# Designing a minibinder for a Spo0A domain from Dorea

A tyrosine on a loop is the landmark of this binding site, which also includes a helix carrying acidic and hydrophobic side chains. The target is a Dorea protein containing the C-terminal domain of sporulation initiation factor Spo0A, and the binder is a helical miniprotein of 89 residues.

Target sequence: MNRNIMIQTLRRFKVTSGYKGYYYLLDAADIVSGFHTKEKPFATQNDIYIPIGEKHETSFYNVERGIRVVVDKCWKEDKELMMEILGYHAIKCPSNSEFLDAFTFFCENR

Starting binder: SDDDEERFNDLQFRLARLGRRAAARGRVSEEAAREIASTFNQIRELGKAEEQARRHLRAVARAIREAESPEEAFRRIHRTIHDFLAEVA

At the start, binder helix 1 makes most of the interface, and its N9, Q12 and F13 join L85 of helix 4 around that tyrosine, target Y88. All structures and outcomes here are computed predictions, so real binding may differ. Each variant is compared with the running best, initially the starting binder.

## 1. R20->Q

Problem: What happens when R20->Q puts a shorter, neutral side chain in binder helix 1?

Solution: The modelled interaction gets much weaker, and R20 stays. The arginine forms a salt bridge with target D101, hydrogen-bonds to the L86 backbone and lies against A102 and F105. Glutamine gives no reliable model of the complex, suggesting that arginine's reach and charge matter.

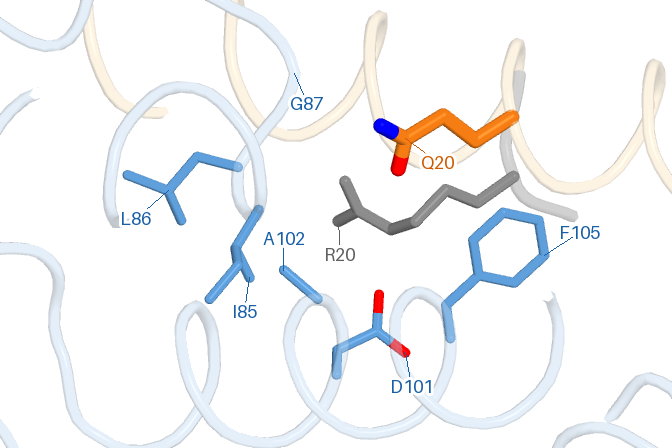
R20->Q, with the old side chain gray, the new one orange, and target residues including L86, D101, A102 and F105 blue. Dashes in these pictures mark polar contacts in a single prediction; the text counts only contacts that most of the models share.

## 2. R21->H

Problem: How does R21->H, one position along the helix, fare?

Solution: Predicted affinity is higher, and this variant becomes the running best. Arginine only grazes target P41, whereas histidine hydrogen-bonds to target D101. Binder R27 also gains a salt bridge with target E39, so the benefit may be partly indirect.

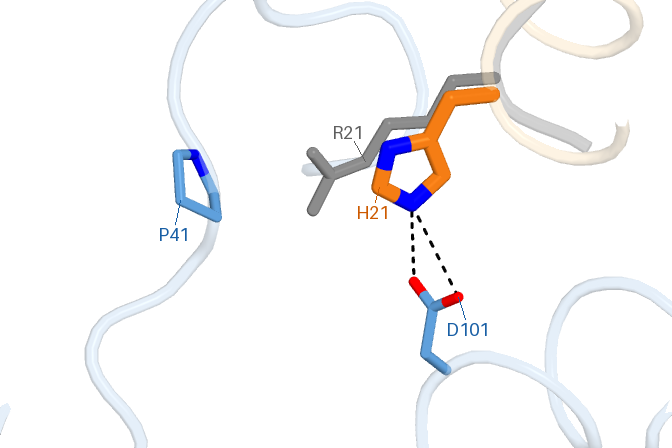
R21->H beside target P41 and D101.

## 3. R17->K

Problem: R17->K keeps the positive charge at this helix 1 position. Does the exchange matter?

Solution: It is expected to hurt, so R17 remains. Both side chains make only marginal contact with target D101, which leaves the loss unexplained.

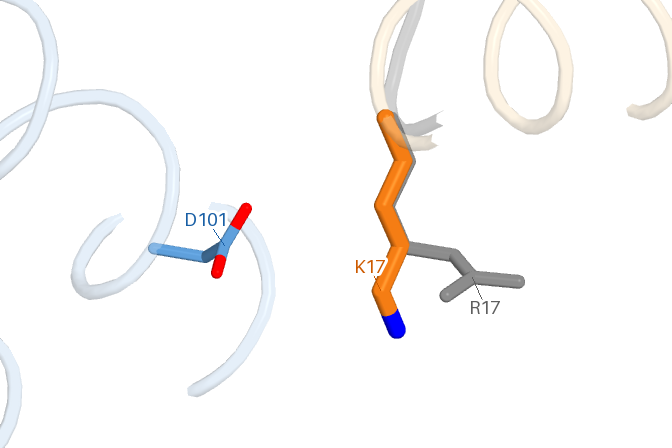
R17->K near target D101.

## 4. Q12->S

Problem: What follows when Q12->S shortens a polar side chain in helix 1?

Solution: Predicted affinity is lower, and the edit is dropped. Serine rests against target Y88, as glutamine does. It may cover less of the ring, though the contacts alone do not show why it does worse.

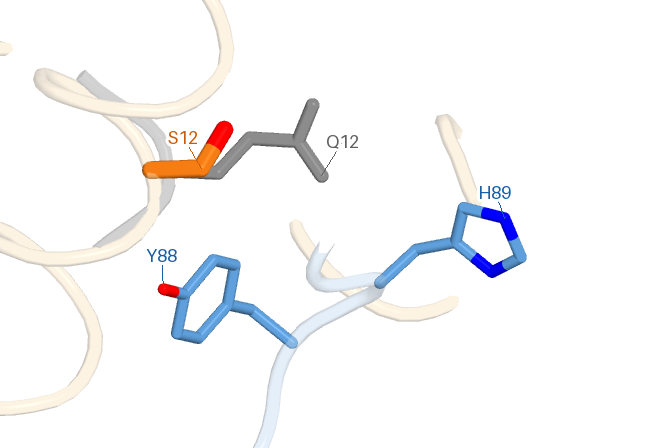
R12 position of the binder under the edit Q12->S, with target Y88 and H89.

## 5. R25->Y

Problem: R25->Y places an aromatic ring late in helix 1. Which way does the prediction move?

Solution: The modelled interaction gets weaker, so R25 is kept. In the running best, arginine lies against target E39 and hydrogen-bonds to the K38 backbone. Tyrosine touches target H36 and E39 but lacks that bond, and binder A16 loses contact with target Y88. Either loss could contribute.

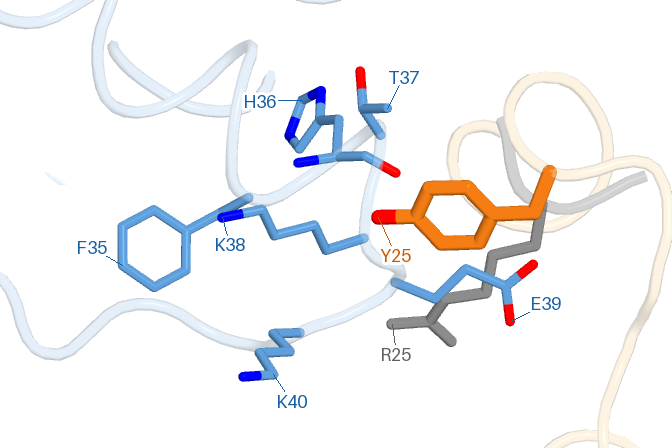
R25->Y among target residues including H36, K38 and E39.

## 6. N9->W

Problem: Early in helix 1, N9->W trades a small amide for the largest side chain. With what result?

Solution: Predicted affinity is far lower, and N9 stays. Asparagine nestles against target Y88, A90 and I91 while hydrogen-bonding to the backbone of H89 and I91. With tryptophan, the binder cannot be placed with confidence, perhaps because the ring does not fit this loop.

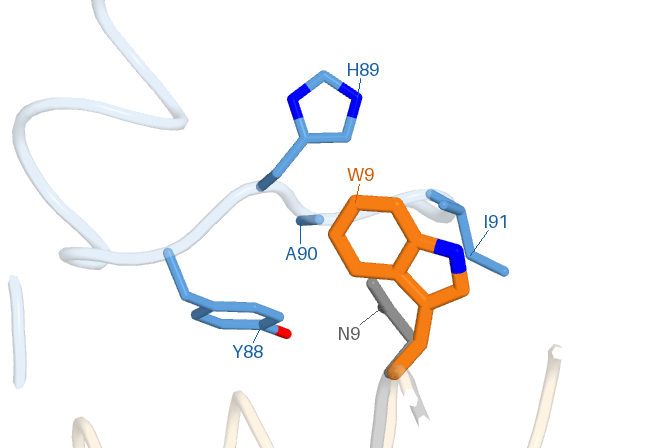
N9->W laid onto the earlier design's pose, with target Y88, H89, A90 and I91.

## 7. L85->D

Problem: What does a negative charge in helix 4 do, introduced by L85->D?

Solution: The edit is expected to hurt badly and is discarded. Leucine sits against target Y88, while aspartate merely brushes G87. The likely cost is the loss of hydrophobic cover for the ring, which a water-seeking carboxylate supplies poorly.

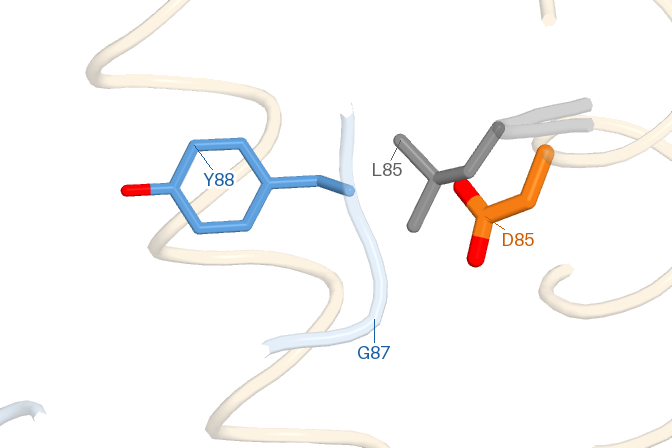
L85->D next to target G87 and Y88.

## 8. F13->R

Problem: F13->R replaces a hydrophobic ring in helix 1 with a long, charged chain. What should we expect?

Solution: The modelled interaction gets much stronger, giving a new running best. Arginine keeps phenylalanine's packing against target Y88 and E98 and adds a salt bridge to E98. Its charge, its flexibility or both may suit a spot bordered by a ring and an acid.

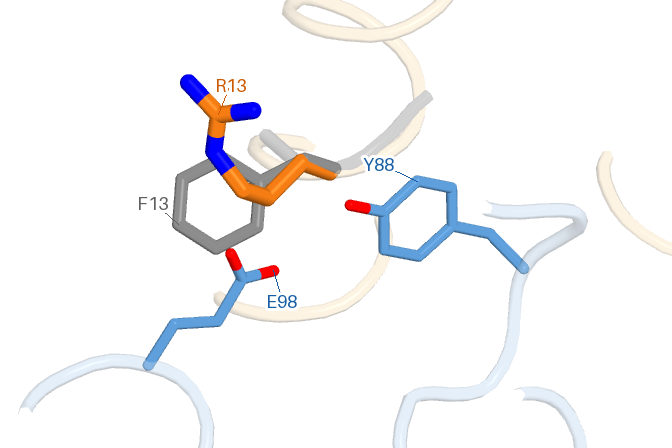
F13->R with target Y88 and E98.

## 9. N9->R

Problem: How does arginine do a helical turn earlier, as N9->R?

Solution: Predicted affinity is much lower, and the running best is unchanged. No dependable pose emerges, so new contacts cannot be read. Arginine is plausibly too long to reproduce asparagine's close hydrogen bonds to the backbone of target H89 and I91.

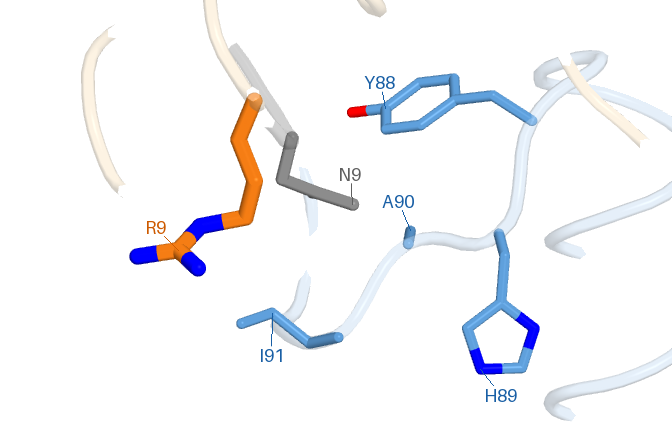
N9->R by target Y88, H89, A90 and I91.

## 10. I77->V

Problem: I77->V trims a single carbon from a side chain in helix 4. Does anything change?

Solution: This edit is expected to help, and it joins the running best. Neither residue contacts the target consistently, but elsewhere binder A24 now meets target H36, binder H78 meets target F105, and binder A89 meets target H89. The smaller side chain may let the helices settle differently.

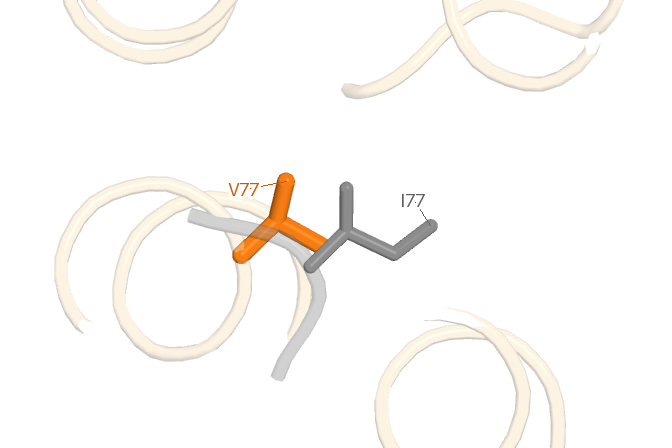
I77->V, with no target residue close enough to be drawn.

## 11. N9->F

Problem: What comes of N9->F, which brings a plain phenyl ring to helix 1?

Solution: The modelled interaction is far weaker, so asparagine is retained. Phenylalanine touches only target I91, giving up Y88 and A90. Its ring also has no polar group to replace the hydrogen bonds to the target backbone.

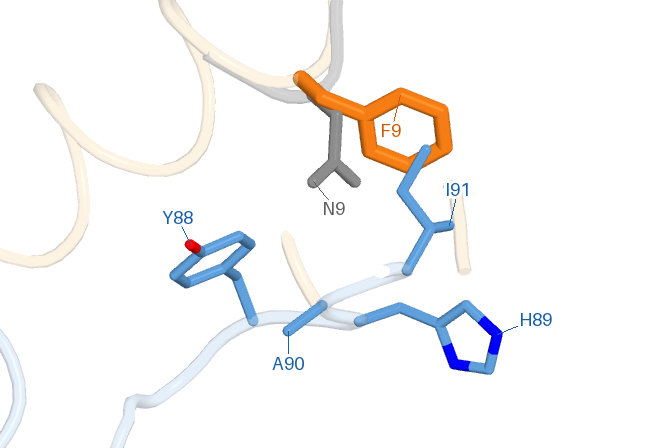
N9->F alongside target Y88, H89, A90 and I91.

## 12. N9->Y

Problem: And if the ring carries a hydroxyl, as in N9->Y?

Solution: Predicted affinity is again far lower, and N9 remains. Tyrosine contacts target Y88, A90, I91 and K92 and keeps the backbone hydrogen bond to I91, but loses the one to H89. Binder Q12 and A16 come away from target Y88, while binder R13 trades packing for a salt bridge at target E98. The ring's bulk seems to disturb the surrounding fit.

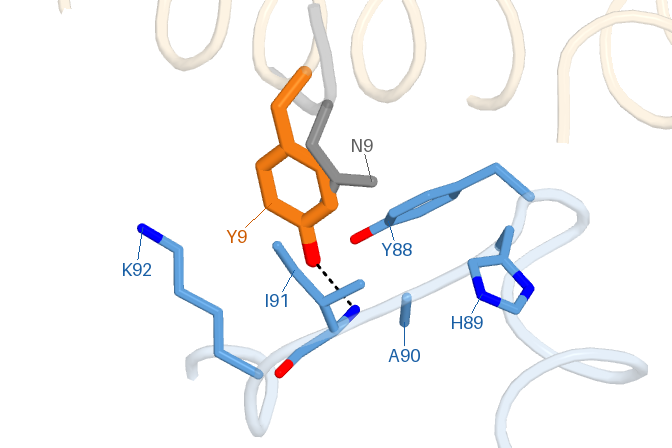
N9->Y with target Y88, H89, A90, I91 and K92.

## 13. R25->K

Problem: What is the effect of R25->K, one basic residue for another late in helix 1?

Solution: Predicted affinity is about the same, and the running best keeps R25. Arginine leans on target E39, whereas lysine only skims H36, K38 and E39. Close packing here appears dispensable, at least while the positive charge remains.

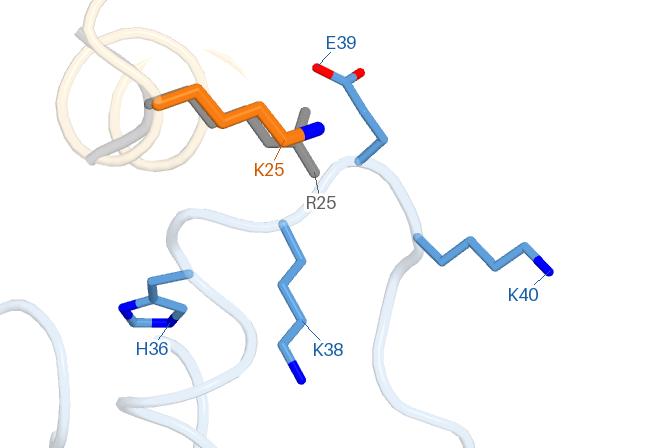
R25->K near target H36, K38, E39 and K40.

## 14. A89->L

Problem: A89->L enlarges the binder's last residue, just beyond helix 4. How does it compare?

Solution: The modelled interaction gets weaker, and alanine stays. Both residues lie against target H89, so the extra bulk finds no new partner. The contacts offer no clear cause for the decline.

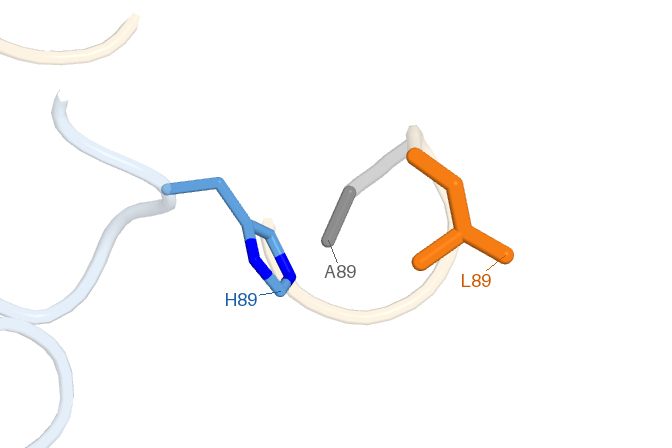
Binder edit A89->L beside target H89.

## 15. R17->N

Problem: Suppose R17->N makes this helix 1 residue short and neutral. What then?

Solution: It is expected to hurt greatly and is not kept. Arginine lightly touches target E98 and D101, while asparagine has no lasting contact. Binder R20 also loses a salt bridge to E98, and binder H21 its packing against D101. Since lysine falls short too, arginine's shape as well as its charge may support this cluster.

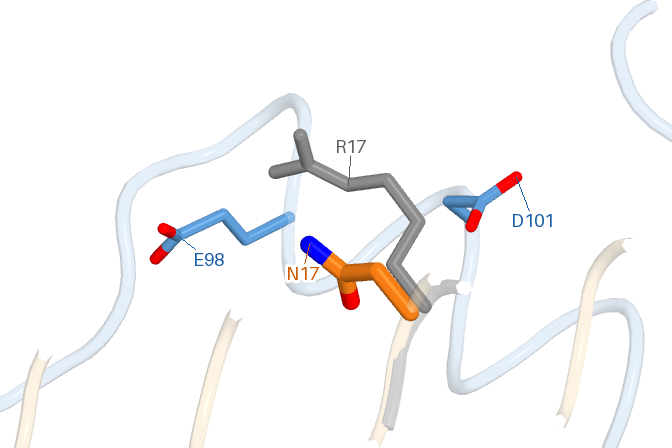
R17->N with target E98 and D101.

## 16. R13->M

Problem: R13->M leaves a flexible chain in helix 1 but removes its charge. Where does the variant land?

Solution: The modelled interaction is essentially unchanged, and R13 is retained. Methionine packs against target Y88 and E98 as arginine does, although binder E6 loses its salt bridge to target K92. In the running best, R13 no longer shows its own salt bridge, so flexible packing may matter more here than charge.

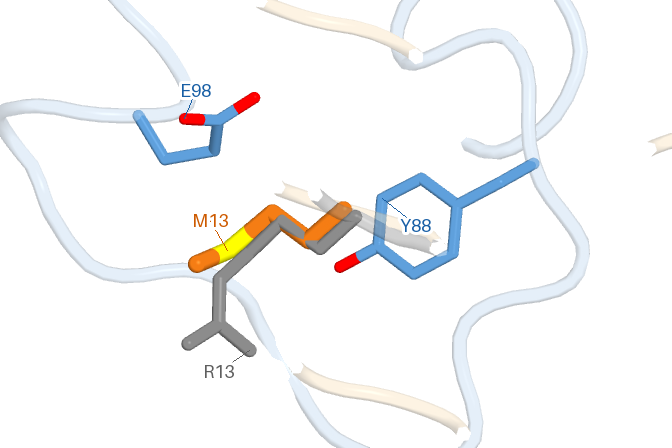
R13->M next to target Y88 and E98.

## 17. R13->W

Problem: What about a broad aromatic side chain in the same place, R13->W?

Solution: Predicted affinity is much lower, so the edit is set aside. Tryptophan still contacts target Y88 and E98, but binder E6 loses its salt bridge to target K92, and binder R25 comes off target E39. With phenylalanine also inferior, rigid rings appear to fit this position poorly.

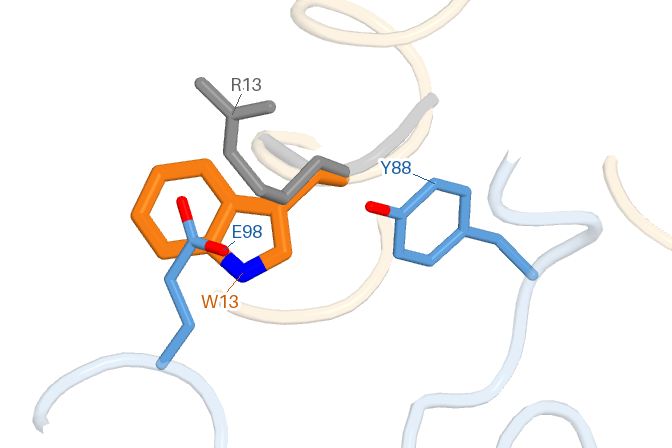
R13->W by target Y88 and E98.

## 18. R27->S

Problem: In the loop after helix 1, what does R27->S do?

Solution: Predicted affinity holds roughly level, and R27 stays. Serine gives up the salt bridge to target E39 and makes no regular contact, and the bridge from binder E6 to target K92 also disappears. These pairs may add little, as is common for salt bridges exposed to water.

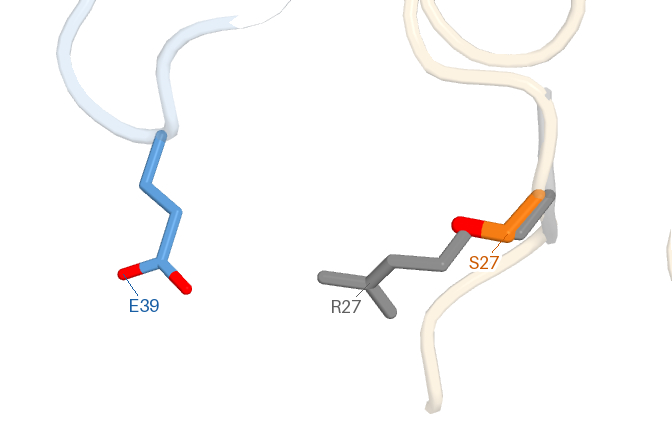
R27->S near target E39.

## What the target wants

The overall best design carries R21->H, F13->R and I77->V. Its interface is modelled with confidence, and its predicted affinity is far higher than that of the start.

Final binder: SDDDEERFNDLQRRLARLGRHAAARGRVSEEAAREIASTFNQIRELGKAEEQARRHLRAVARAIREAESPEEAFRRVHRTIHDFLAEVA

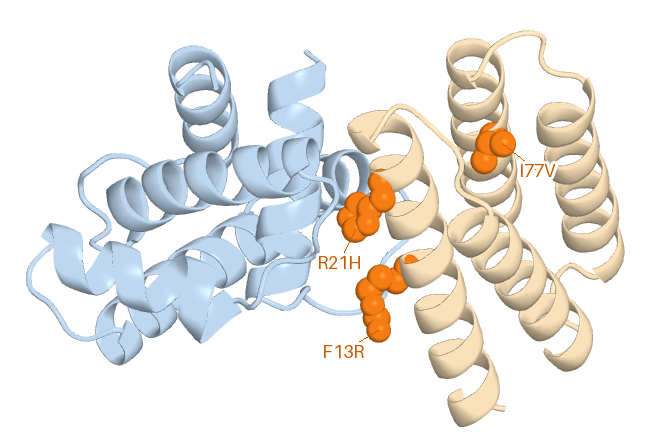
The whole final complex, with the target pale blue, the binder pale orange, and side chains that differ from the start as orange spheres.

At the target's Y88 loop, the predictions favor a compact asparagine at binder position 9 to hydrogen-bond with the backbone, and glutamine at 12 and hydrophobic leucine at 85 against the ring. Between target Y88 and E98, they favor a long, flexible side chain at 13, either arginine or methionine.

Along the target helix bearing E98, D101 and F105, they favor arginine at binder positions 17 and 20 and histidine at 21. Valine at 77 is expected to help indirectly, while lysine at 25 and serine at 27 are each tolerated.

The predictions argue against bulky residues at binder position 9, aromatic rings at 13, shorter neutral residues at 17 or 20, and aspartate at 85. Smaller but clear penalties are expected for serine at 12, lysine at 17, tyrosine at 25 and leucine at 89.